Biochemist: The target is a DUF4440 domain-containing protein from Cytophagales, possibly a single domain of it: MPTTATSIRDEIRRANDTFEASFARGDSAAIARLYTDGGVVLPTGMEPIQGTAGIQAFWQGAMEMGIKQVKLKTREVEELEDTAIELGNYTLFAGNGQQIDQGKYMVVWKEQGGHWKLHQDIWNTNIPAAS

The starting binder is a nanobody, numbered sequentially along its chain: QVQLAETGGGLVQPGGARTLSCAASESLSLIFKMGWYRQAPGKPRELVAEINRYGRTNYGDSLKGRFTISRDNAANTVNLQMNNLAPEDTALYYCNALKELFGLKKDYWGQGTQVTVSS

In silico complex, binder last:
Amino acid sequence: MPTTATSIRDEIRRANDTFEASFARGDSAAIARLYTDGGVVLPTGMEPIQGTAGIQAFWQGAMEMGIKQVKLKTREVEELEDTAIELGNYTLFAGNGQQIDQGKYMVVWKEQGGHWKLHQDIWNTNIPAAS
Amino acid sequence: QVQLAETGGGLVQPGGARTLSCAASESLSLIFKMGWYRQAPGKPRELVAEINRYGRTNYGDSLKGRFTISRDNAANTVNLQMNNLAPEDTALYYCNALKELFGLKKDYWGQGTQVTVSS
């Protein structure tokens, strides 16, 4: 008889589904709420961006640059008490469905208020820099 | 959308000084590089000065250290100090911001502010 419980992997998939859906509808506030209160994003070529307002502004800016859809694929999750580490791949699309970027990410997840939230979020592209 | 507002233009005597300021609608930390360009009548637009988010600067060849670009992250502005102005510096000065994210690049331009050096 299988025993079923909500796993960290299930919680992460739900949050990533929400991230993808929120991005597709242009809702940067919803994306920012997926992060912890002290959450941080670590974009290539920028200083770290910390906190809900900064994270919302960052993702809003990405949408305004022409990114209309994000696809997130979890590869690995390691759970360590109140912390989880996710390794995954991302793909970004323009409004016409053209792929803009493809890369990998690592997210440190923290449990906050009974929910797993993004705490530290870093990524980099698989696309070689132009020479 | 980044909106840029230039201030500080106007009439100035030869040998005089003037500071141009460009206020950005977004945090400078979200902008890869900001700069000033100028265009005199009948001439192409040319780089005056630029500064990236790490503080690295570049200047146009003709400016010989008379101009200094700086950034003020707290005020969310990029400033151009112009010294020893000459009639040749008369031009429409434009603020520019370059955003670069996920391999995408986008330039934003202000409306320009006129600097006129009396002859």
């Amino acid at each position: 008889m299988p025993t079923t419980a909500t796993s960290i992997r299930d919680e992460i998939r739900r949050a990533n589904d929400t991230f993808e859906a929120s991005f597709a509808r242009g809702d940067s506030a919803a994306i920012a709420r997926l992060y912890t209160d002290g959450g941080v994003v670590l974009p290539t070529g920028m200083e770290p961006i910390q906190g809900t307002a900064g994270i919302q502004a960052f993702w809003q800016g990405a949408m305004e640059m022409g990114i209309k859809q994000v696809k997130l694929k979890t590869r690995e999750v390691e759970e360590l008490e109140d912390t989880a580490i996710e390794l995954g791949n991302y793909t970004l699309f323009a409004g016409n469905g053209q792929q803009i970027d493809q890369g990998k990410y690592m997210v440190v997840w923290k449990e906050q208020g009974g929910h797993w939230k993004l705490h530290q979020d870093i990524w980099n592209t698989n696309i070689p820099a132009a020479s | 959308q980044v909106q840029l507002a230039e201030t500080g233009g106007g009439l100035v005597q030869p040998g005089g000084a003037r500071t141009l300021s460009c206020a950005a609608s977004e945090s400078l930390s979200l902008i890869f590089k900001m700069g000033w360009y100028r265009q005199a009548p009948g001439k192409p637009r040319e780089l005056v000065a630029e500064i990236n988010r790490y503080g690295r600067t570049n200047y146009g060849d003709s400016l010989k250290g008379r101009f200094t670009i700086s950034r003020d992250n707290a005020a969310n502005t990029v400033n151009l100090q112009m010294n020893n102005l000459a009639p040749e510096d008369t031009a429409l000065y434009y603020c520019n911001a370059l955003k670069e994210l996920f391999g995408l690049k986008k330039d934003y331009w202000g409306q320009g502010t006129q600097v006129t050096v009396s002859s």

Where do they meet?

Structural biologist: The nanobody's CDR3 lies against a target helix bearing Phe58, Trp59, Ala62 and Met65, and reaches nearby Ile67 and the strand residues Leu92, Ile100 and Trp123. CDR1 and CDR2 meet a target loop around Gly45 and Met46. None of these binders has been made or assayed, so structures and binding effects alike are predictions.

Biochemist: What does Arg53→Phe do in the nanobody's CDR2?

Structural biologist: Predicted affinity increases, making this the running best. The arginine hydrogen-bonds to the backbone of target Gly45 and leans on Met46. Phenylalanine gives up that bond and lies against both residues, while binder Leu30 loses touch with Met46. Glycine leaves its backbone exposed, so a flat ring may suit this surface better than a flexible, charged chain.

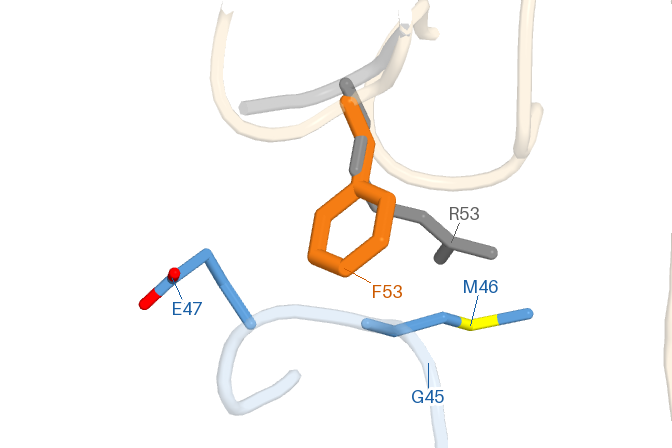
Arg53→Phe beside target Gly45, Met46 and Glu47, with the old side chain gray, the new one orange and target residues blue. Each close-up shows one of several predicted models, with close polar atoms joined by dashes; the text counts only contacts that most of the models share.

Biochemist: And Ser29→Met/Gly103→Gln, in CDR1 and CDR3?

Structural biologist: The predicted effect is positive, and both swaps are carried forward. Binder Ser29 only grazes target Met46, whereas methionine reaches Glu47. Gly103 has no stable contact, but glutamine rests against target Asp101, Thr125 and Ile127. Both add contact surface, so I can't credit either alone.

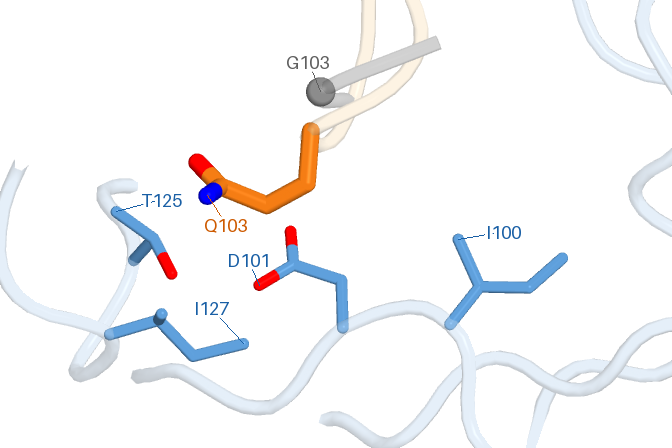
Gly103→Gln with target Ile100, Asp101, Thr125 and Ile127.

Biochemist: What about adding a hydroxyl with Phe53→Tyr?

Structural biologist: Predicted affinity is lower, so Phe53 stays. The ring trades target Gly45 for Glu47, hydrogen-bonding to its backbone, and keeps Met46. Binder Tyr54 picks up Gly45, but binder Phe32 loses it. The new bond apparently doesn't repay that rearrangement.

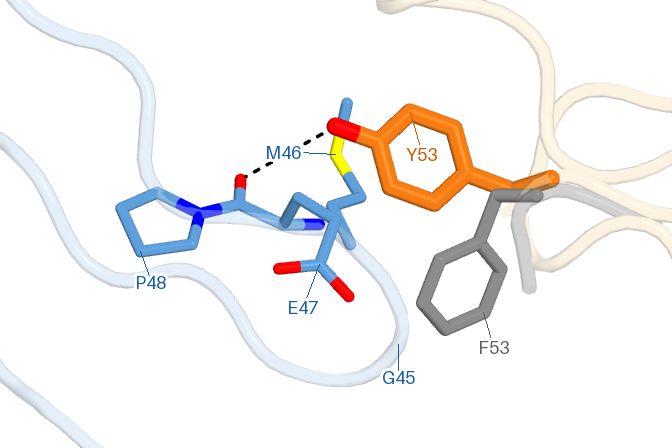
Phe53→Tyr with target Gly45, Met46, Glu47 and Pro48.

Biochemist: How does Phe102→Leu fare in CDR3?

Structural biologist: Predicted affinity decreases sharply, and the swap is dropped. Phe102 sits in a hydrophobic pocket of target Phe58, Trp59, Ile67, Tyr90, Leu92 and Trp123. Leucine retains only Ile67, Leu92 and Trp123, and binder Gln103 loses target Ile127. Binder residues 30, 53 and 101 gain contacts, but these seem not to make up for an underfilled aromatic pocket.

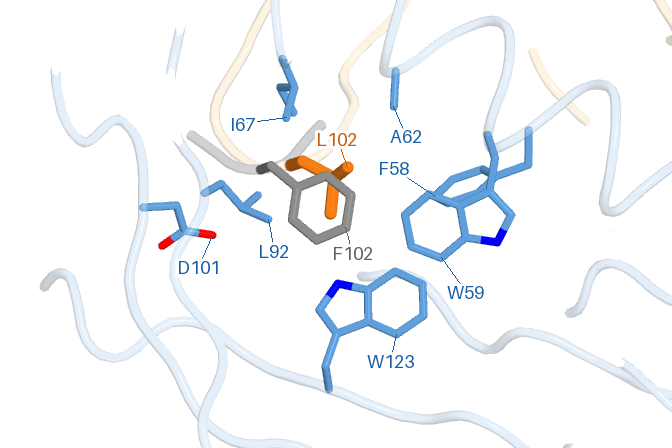
Phe102→Leu among target Phe58, Trp59, Ala62, Ile67, Leu92, Asp101 and Trp123.

Biochemist: And Phe102→Tyr?

Structural biologist: It is predicted to be strongly deleterious, so Phe102 remains. The mutant can't be placed reliably on the target, leaving no new contacts to interpret. Burying a hydroxyl in that greasy pocket may be costly.

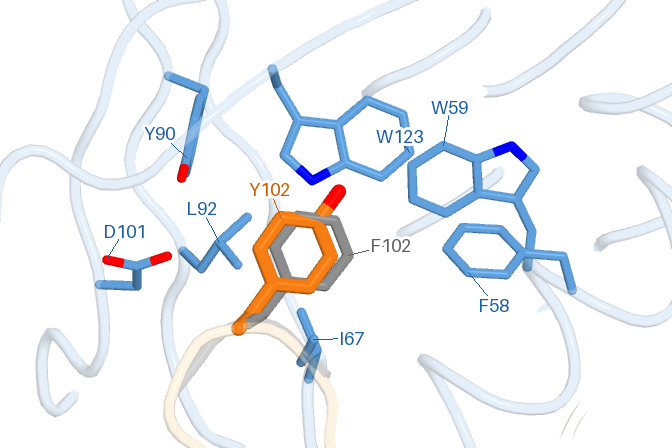
Phe102→Tyr with target Phe58, Trp59, Ile67, Tyr90, Leu92, Asp101 and Trp123.

Biochemist: What happens with Tyr54→Ser/Glu100→Tyr/Lys105→Arg, spanning CDR2 and CDR3?

Structural biologist: Predicted affinity is higher, and all three join the running best. The contacts don't explain it. Serine gives up the tyrosine's contact with target Glu47, binder position 100 goes from brushing Met46 to brushing Thr44 and Met65, and position 105 skims Met65 either way. Removing a negative charge near a site with several acidic residues might help, but that is conjecture.

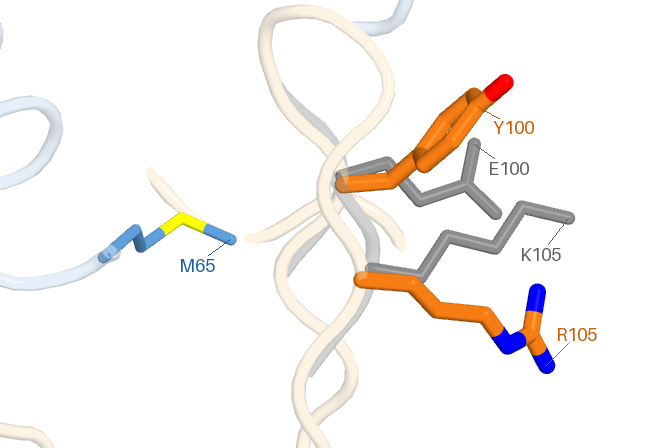
Glu100→Tyr and Lys105→Arg near target Met65.

Biochemist: What about Phe32→Lys/Phe53→Arg/Gln103→Gly, one in each CDR?

Structural biologist: The predicted effect is strongly negative, and none is kept. Lysine loses Phe32's contact with target Gly45, and glycine loses Gln103's contacts with Asp101 and Ile127. Arg53 regains its backbone bond to Gly45 and still touches Met46. Binder Leu30 returns to Met46, and binder Glu26 is no longer near the like charge of target Glu64. The lost packing probably outweighs these gains, though this mutant can't apportion the blame.

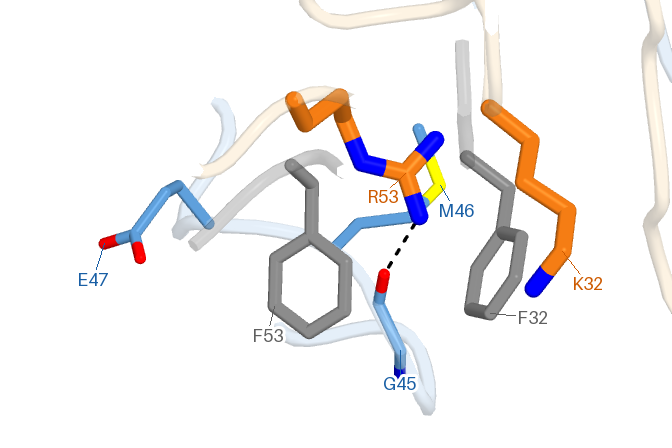
Phe53→Arg and Phe32→Lys with target Gly45, Met46 and Glu47.

Biochemist: How does Phe53→Leu compare with the running best?

Structural biologist: Predicted affinity is much lower, so it is set aside. Leucine holds target Met46 but not Gly45, and binder Phe32 loses Gly45 too, although binder Met29 regains Glu47. Hydrophobicity alone seems insufficient here: a branched side chain probably can't cover the loop as a flat ring does.

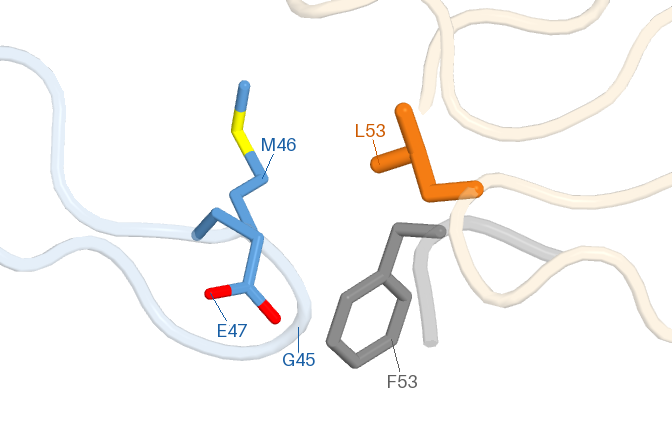
Phe53→Leu with target Gly45, Met46 and Glu47.

Biochemist: And Tyr100→Phe in CDR3?

Structural biologist: That is predicted to be neutral, and Tyr100 stays. Tyrosine only brushes target Thr44 and Met65, and phenylalanine only Thr44. The hydroxyl appears to contribute little at this edge of the interface.

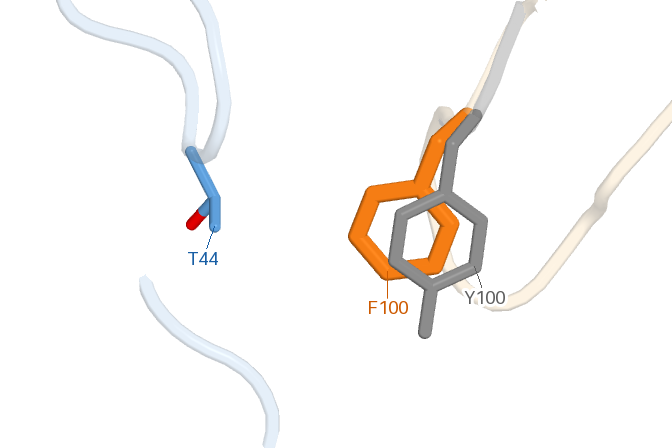
Tyr100→Phe near target Thr44.

Biochemist: What does Phe53→Arg do by itself?

Structural biologist: Predicted affinity decreases greatly, so the phenylalanine is retained. Arginine again bonds to the target's Gly45 backbone and touches Met46, while binder Phe32 loses Gly45. This swap alone could therefore explain much of the loss in the triple mutant containing it. The ring at 53 may also help seat Phe32.

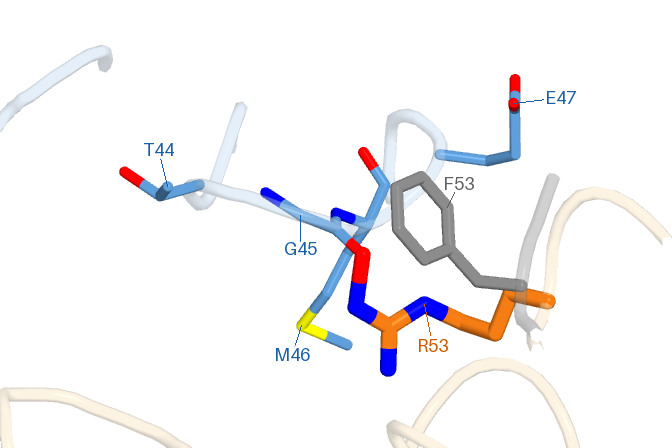
Phe53→Arg with target Thr44, Gly45, Met46 and Glu47.

Biochemist: What about Phe102→Tyr now that the running best carries Ser54, Tyr100 and Arg105?

Structural biologist: The predicted effect is negative, and it isn't adopted. This time the tyrosine can be placed in the pocket. It hydrogen-bonds to target Trp123 and gains Asp101, but loses Phe58. Even with a partner, the hydroxyl seems to cost more than it returns, perhaps by displacing the ring.

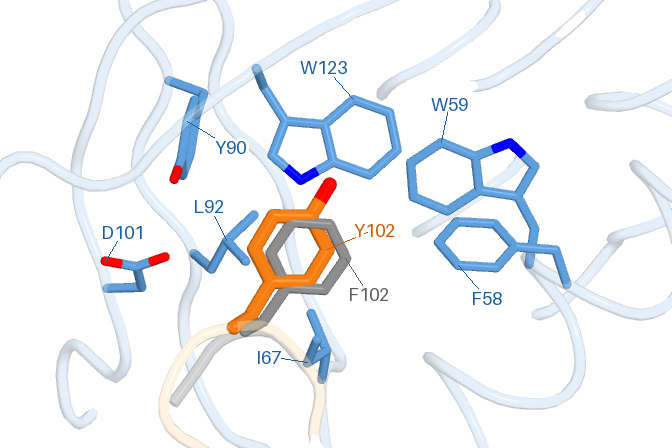
Phe102→Tyr among target Phe58, Trp59, Ile67, Tyr90, Leu92, Asp101 and Trp123.

Biochemist: And Phe32→Leu/Arg105→Leu?

Structural biologist: The pair is predicted to be deleterious, so neither goes forward. Leu32 still touches target Gly45, while Leu105 loses the arginine's faint contact with Met65. Such small contact changes don't settle the cause, which could be the missing ring, the missing positive charge or both.

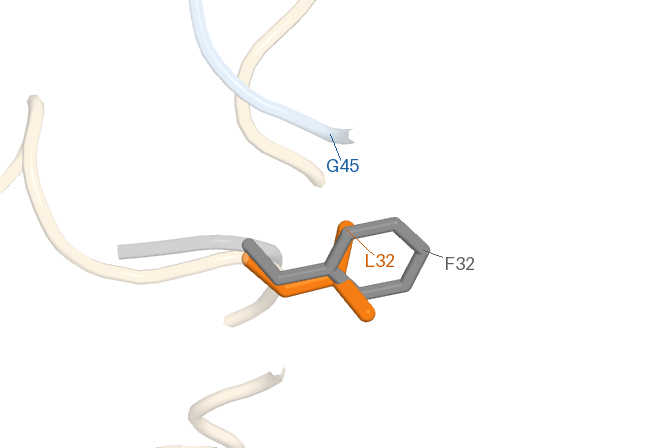
Phe32→Leu beside target Gly45.

Biochemist: What comes of Phe102→Arg?

Structural biologist: Predicted affinity is far lower, and Phe102 stays. No trustworthy bound arrangement emerges for this mutant. Presumably the hydrophobic pocket can't compensate for stripping water from a charged group.

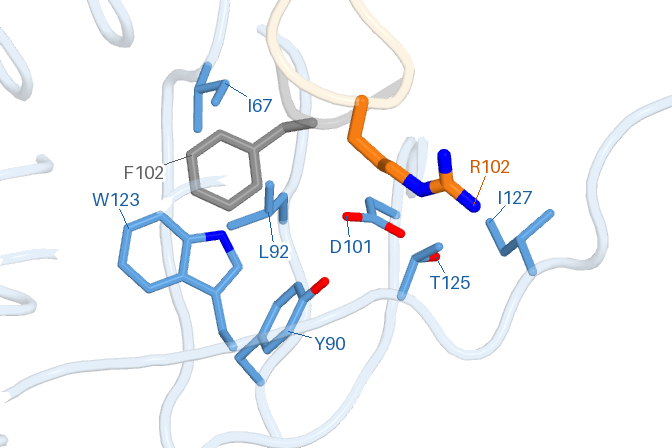
Phe102→Arg with target Ile67, Tyr90, Leu92, Asp101, Trp123, Thr125 and Ile127.

Biochemist: How about Leu104→Phe, further along CDR3?

Structural biologist: Predicted affinity decreases, so leucine is kept. Leu104 nestles against target Met65, Ile67 and Ile100. Phenylalanine touches all of them and adds Gly66, so the contacts alone don't account for the loss. The ring may be too bulky or rigid for this aliphatic patch.

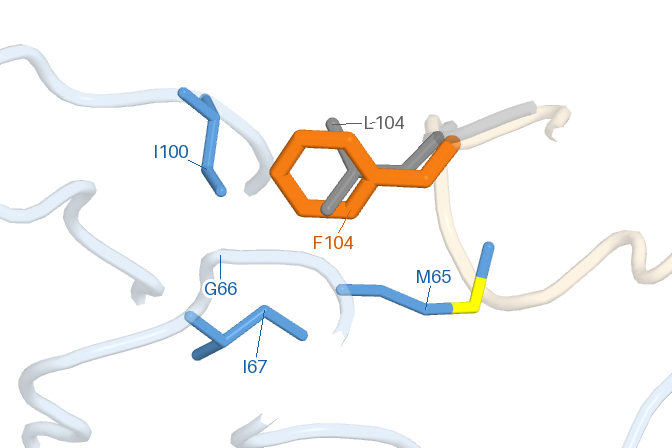
Leu104→Phe with target Met65, Gly66, Ile67 and Ile100.

Biochemist: And Tyr100→Thr?

Structural biologist: Predicted affinity is essentially unchanged, as is the running best. Threonine grazes target Met46 and Met65 in place of Thr44 and Met65. With tyrosine, phenylalanine and threonine all comparable, binder position 100 appears not to need a ring.

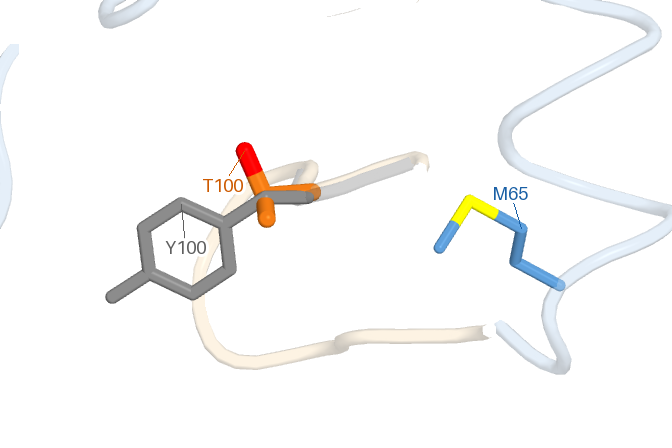
Tyr100→Thr near target Met65.

Biochemist: What does the nanobody's Leu101→Phe do?

Structural biologist: It is predicted to be beneficial and becomes the running best. Leucine touches target Phe58, Ala62 and Met65 on the helix. Phenylalanine keeps those and extends to Gly61 and the loop's Met46, while binder Lys106 gains Met65. The small Gly61 and Ala62 probably leave room for a ring to bridge helix and loop.

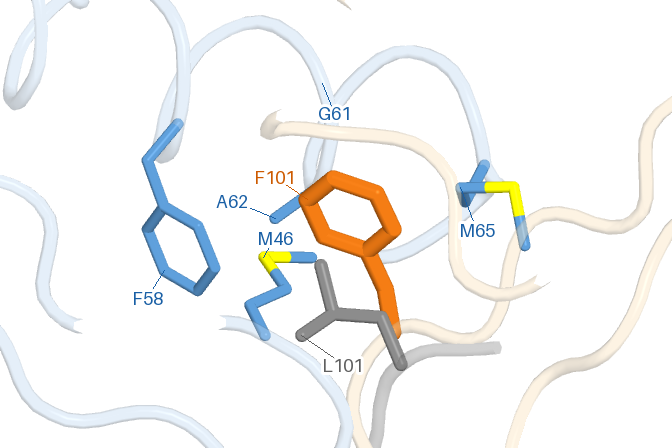
Leu101→Phe with target Met46, Phe58, Gly61, Ala62 and Met65.

Biochemist: And Phe53→Asn/Lys99→Ile, in CDR2 and CDR3?

Structural biologist: The predicted effect is heavily negative, and both are discarded. Asparagine hydrogen-bonds to the target's Gly45 backbone but loses the ring's packing against Gly45 and Met46. Isoleucine touches Met65, as lysine does. The other results at 53 point toward the asparagine, but losing the lysine may matter too.

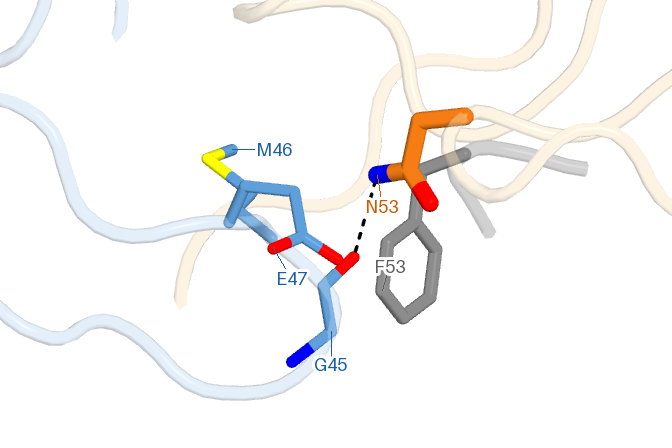
Phe53→Asn with target Gly45, Met46 and Glu47.

Biochemist: Which design comes out best overall?

Structural biologist: The one carrying Ser29→Met/Arg53→Phe/Tyr54→Ser/Glu100→Tyr/Leu101→Phe/Gly103→Gln/Lys105→Arg. Its predicted affinity is far higher than the starting nanobody's, and its interface is modelled with confidence. Its sequence is: QVQLAETGGGLVQPGGARTLSCAASESLMLIFKMGWYRQAPGKPRELVAEINFSGRTNYGDSLKGRFTISRDNAANTVNLQMNNLAPEDTALYYCNALKYFFQLRKDYWGQGTQVTVSS

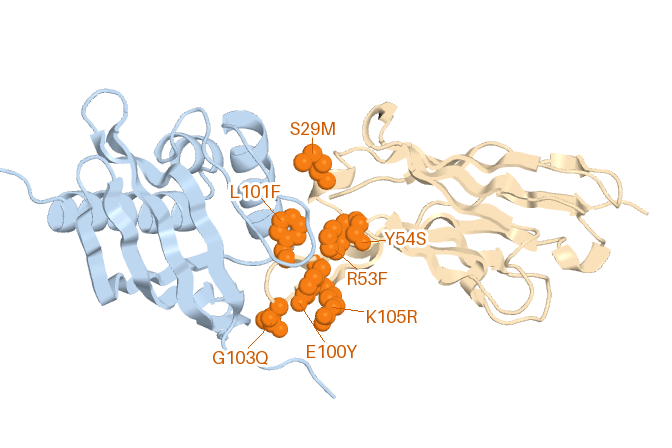
The final complex, with the target pale blue, the binder pale orange and side chains that differ from the start as orange spheres.

Biochemist: So what does this target want from a binder?

Structural biologist: The predictions favor hydrophobic side chains shaped to each patch. Binder Phe102 fills the aromatic pocket, Phe101 spans the helix and Met46, and Phe53 covers the target's Gly45 and Met46, with Phe32 alongside. Leucine is preferred to phenylalanine at binder position 104. Binder Gln103 adds contact with target Asp101 and Ile127, though its benefit is never isolated, and position 100 accepts varied uncharged residues.

They disfavor a smaller side chain, a hydroxyl or a positive charge at 102, and trading the phenylalanine at 53 for leucine or for a backbone hydrogen bond. At both positions, a plain aromatic ring gives higher predicted affinity than any polar alternative tried.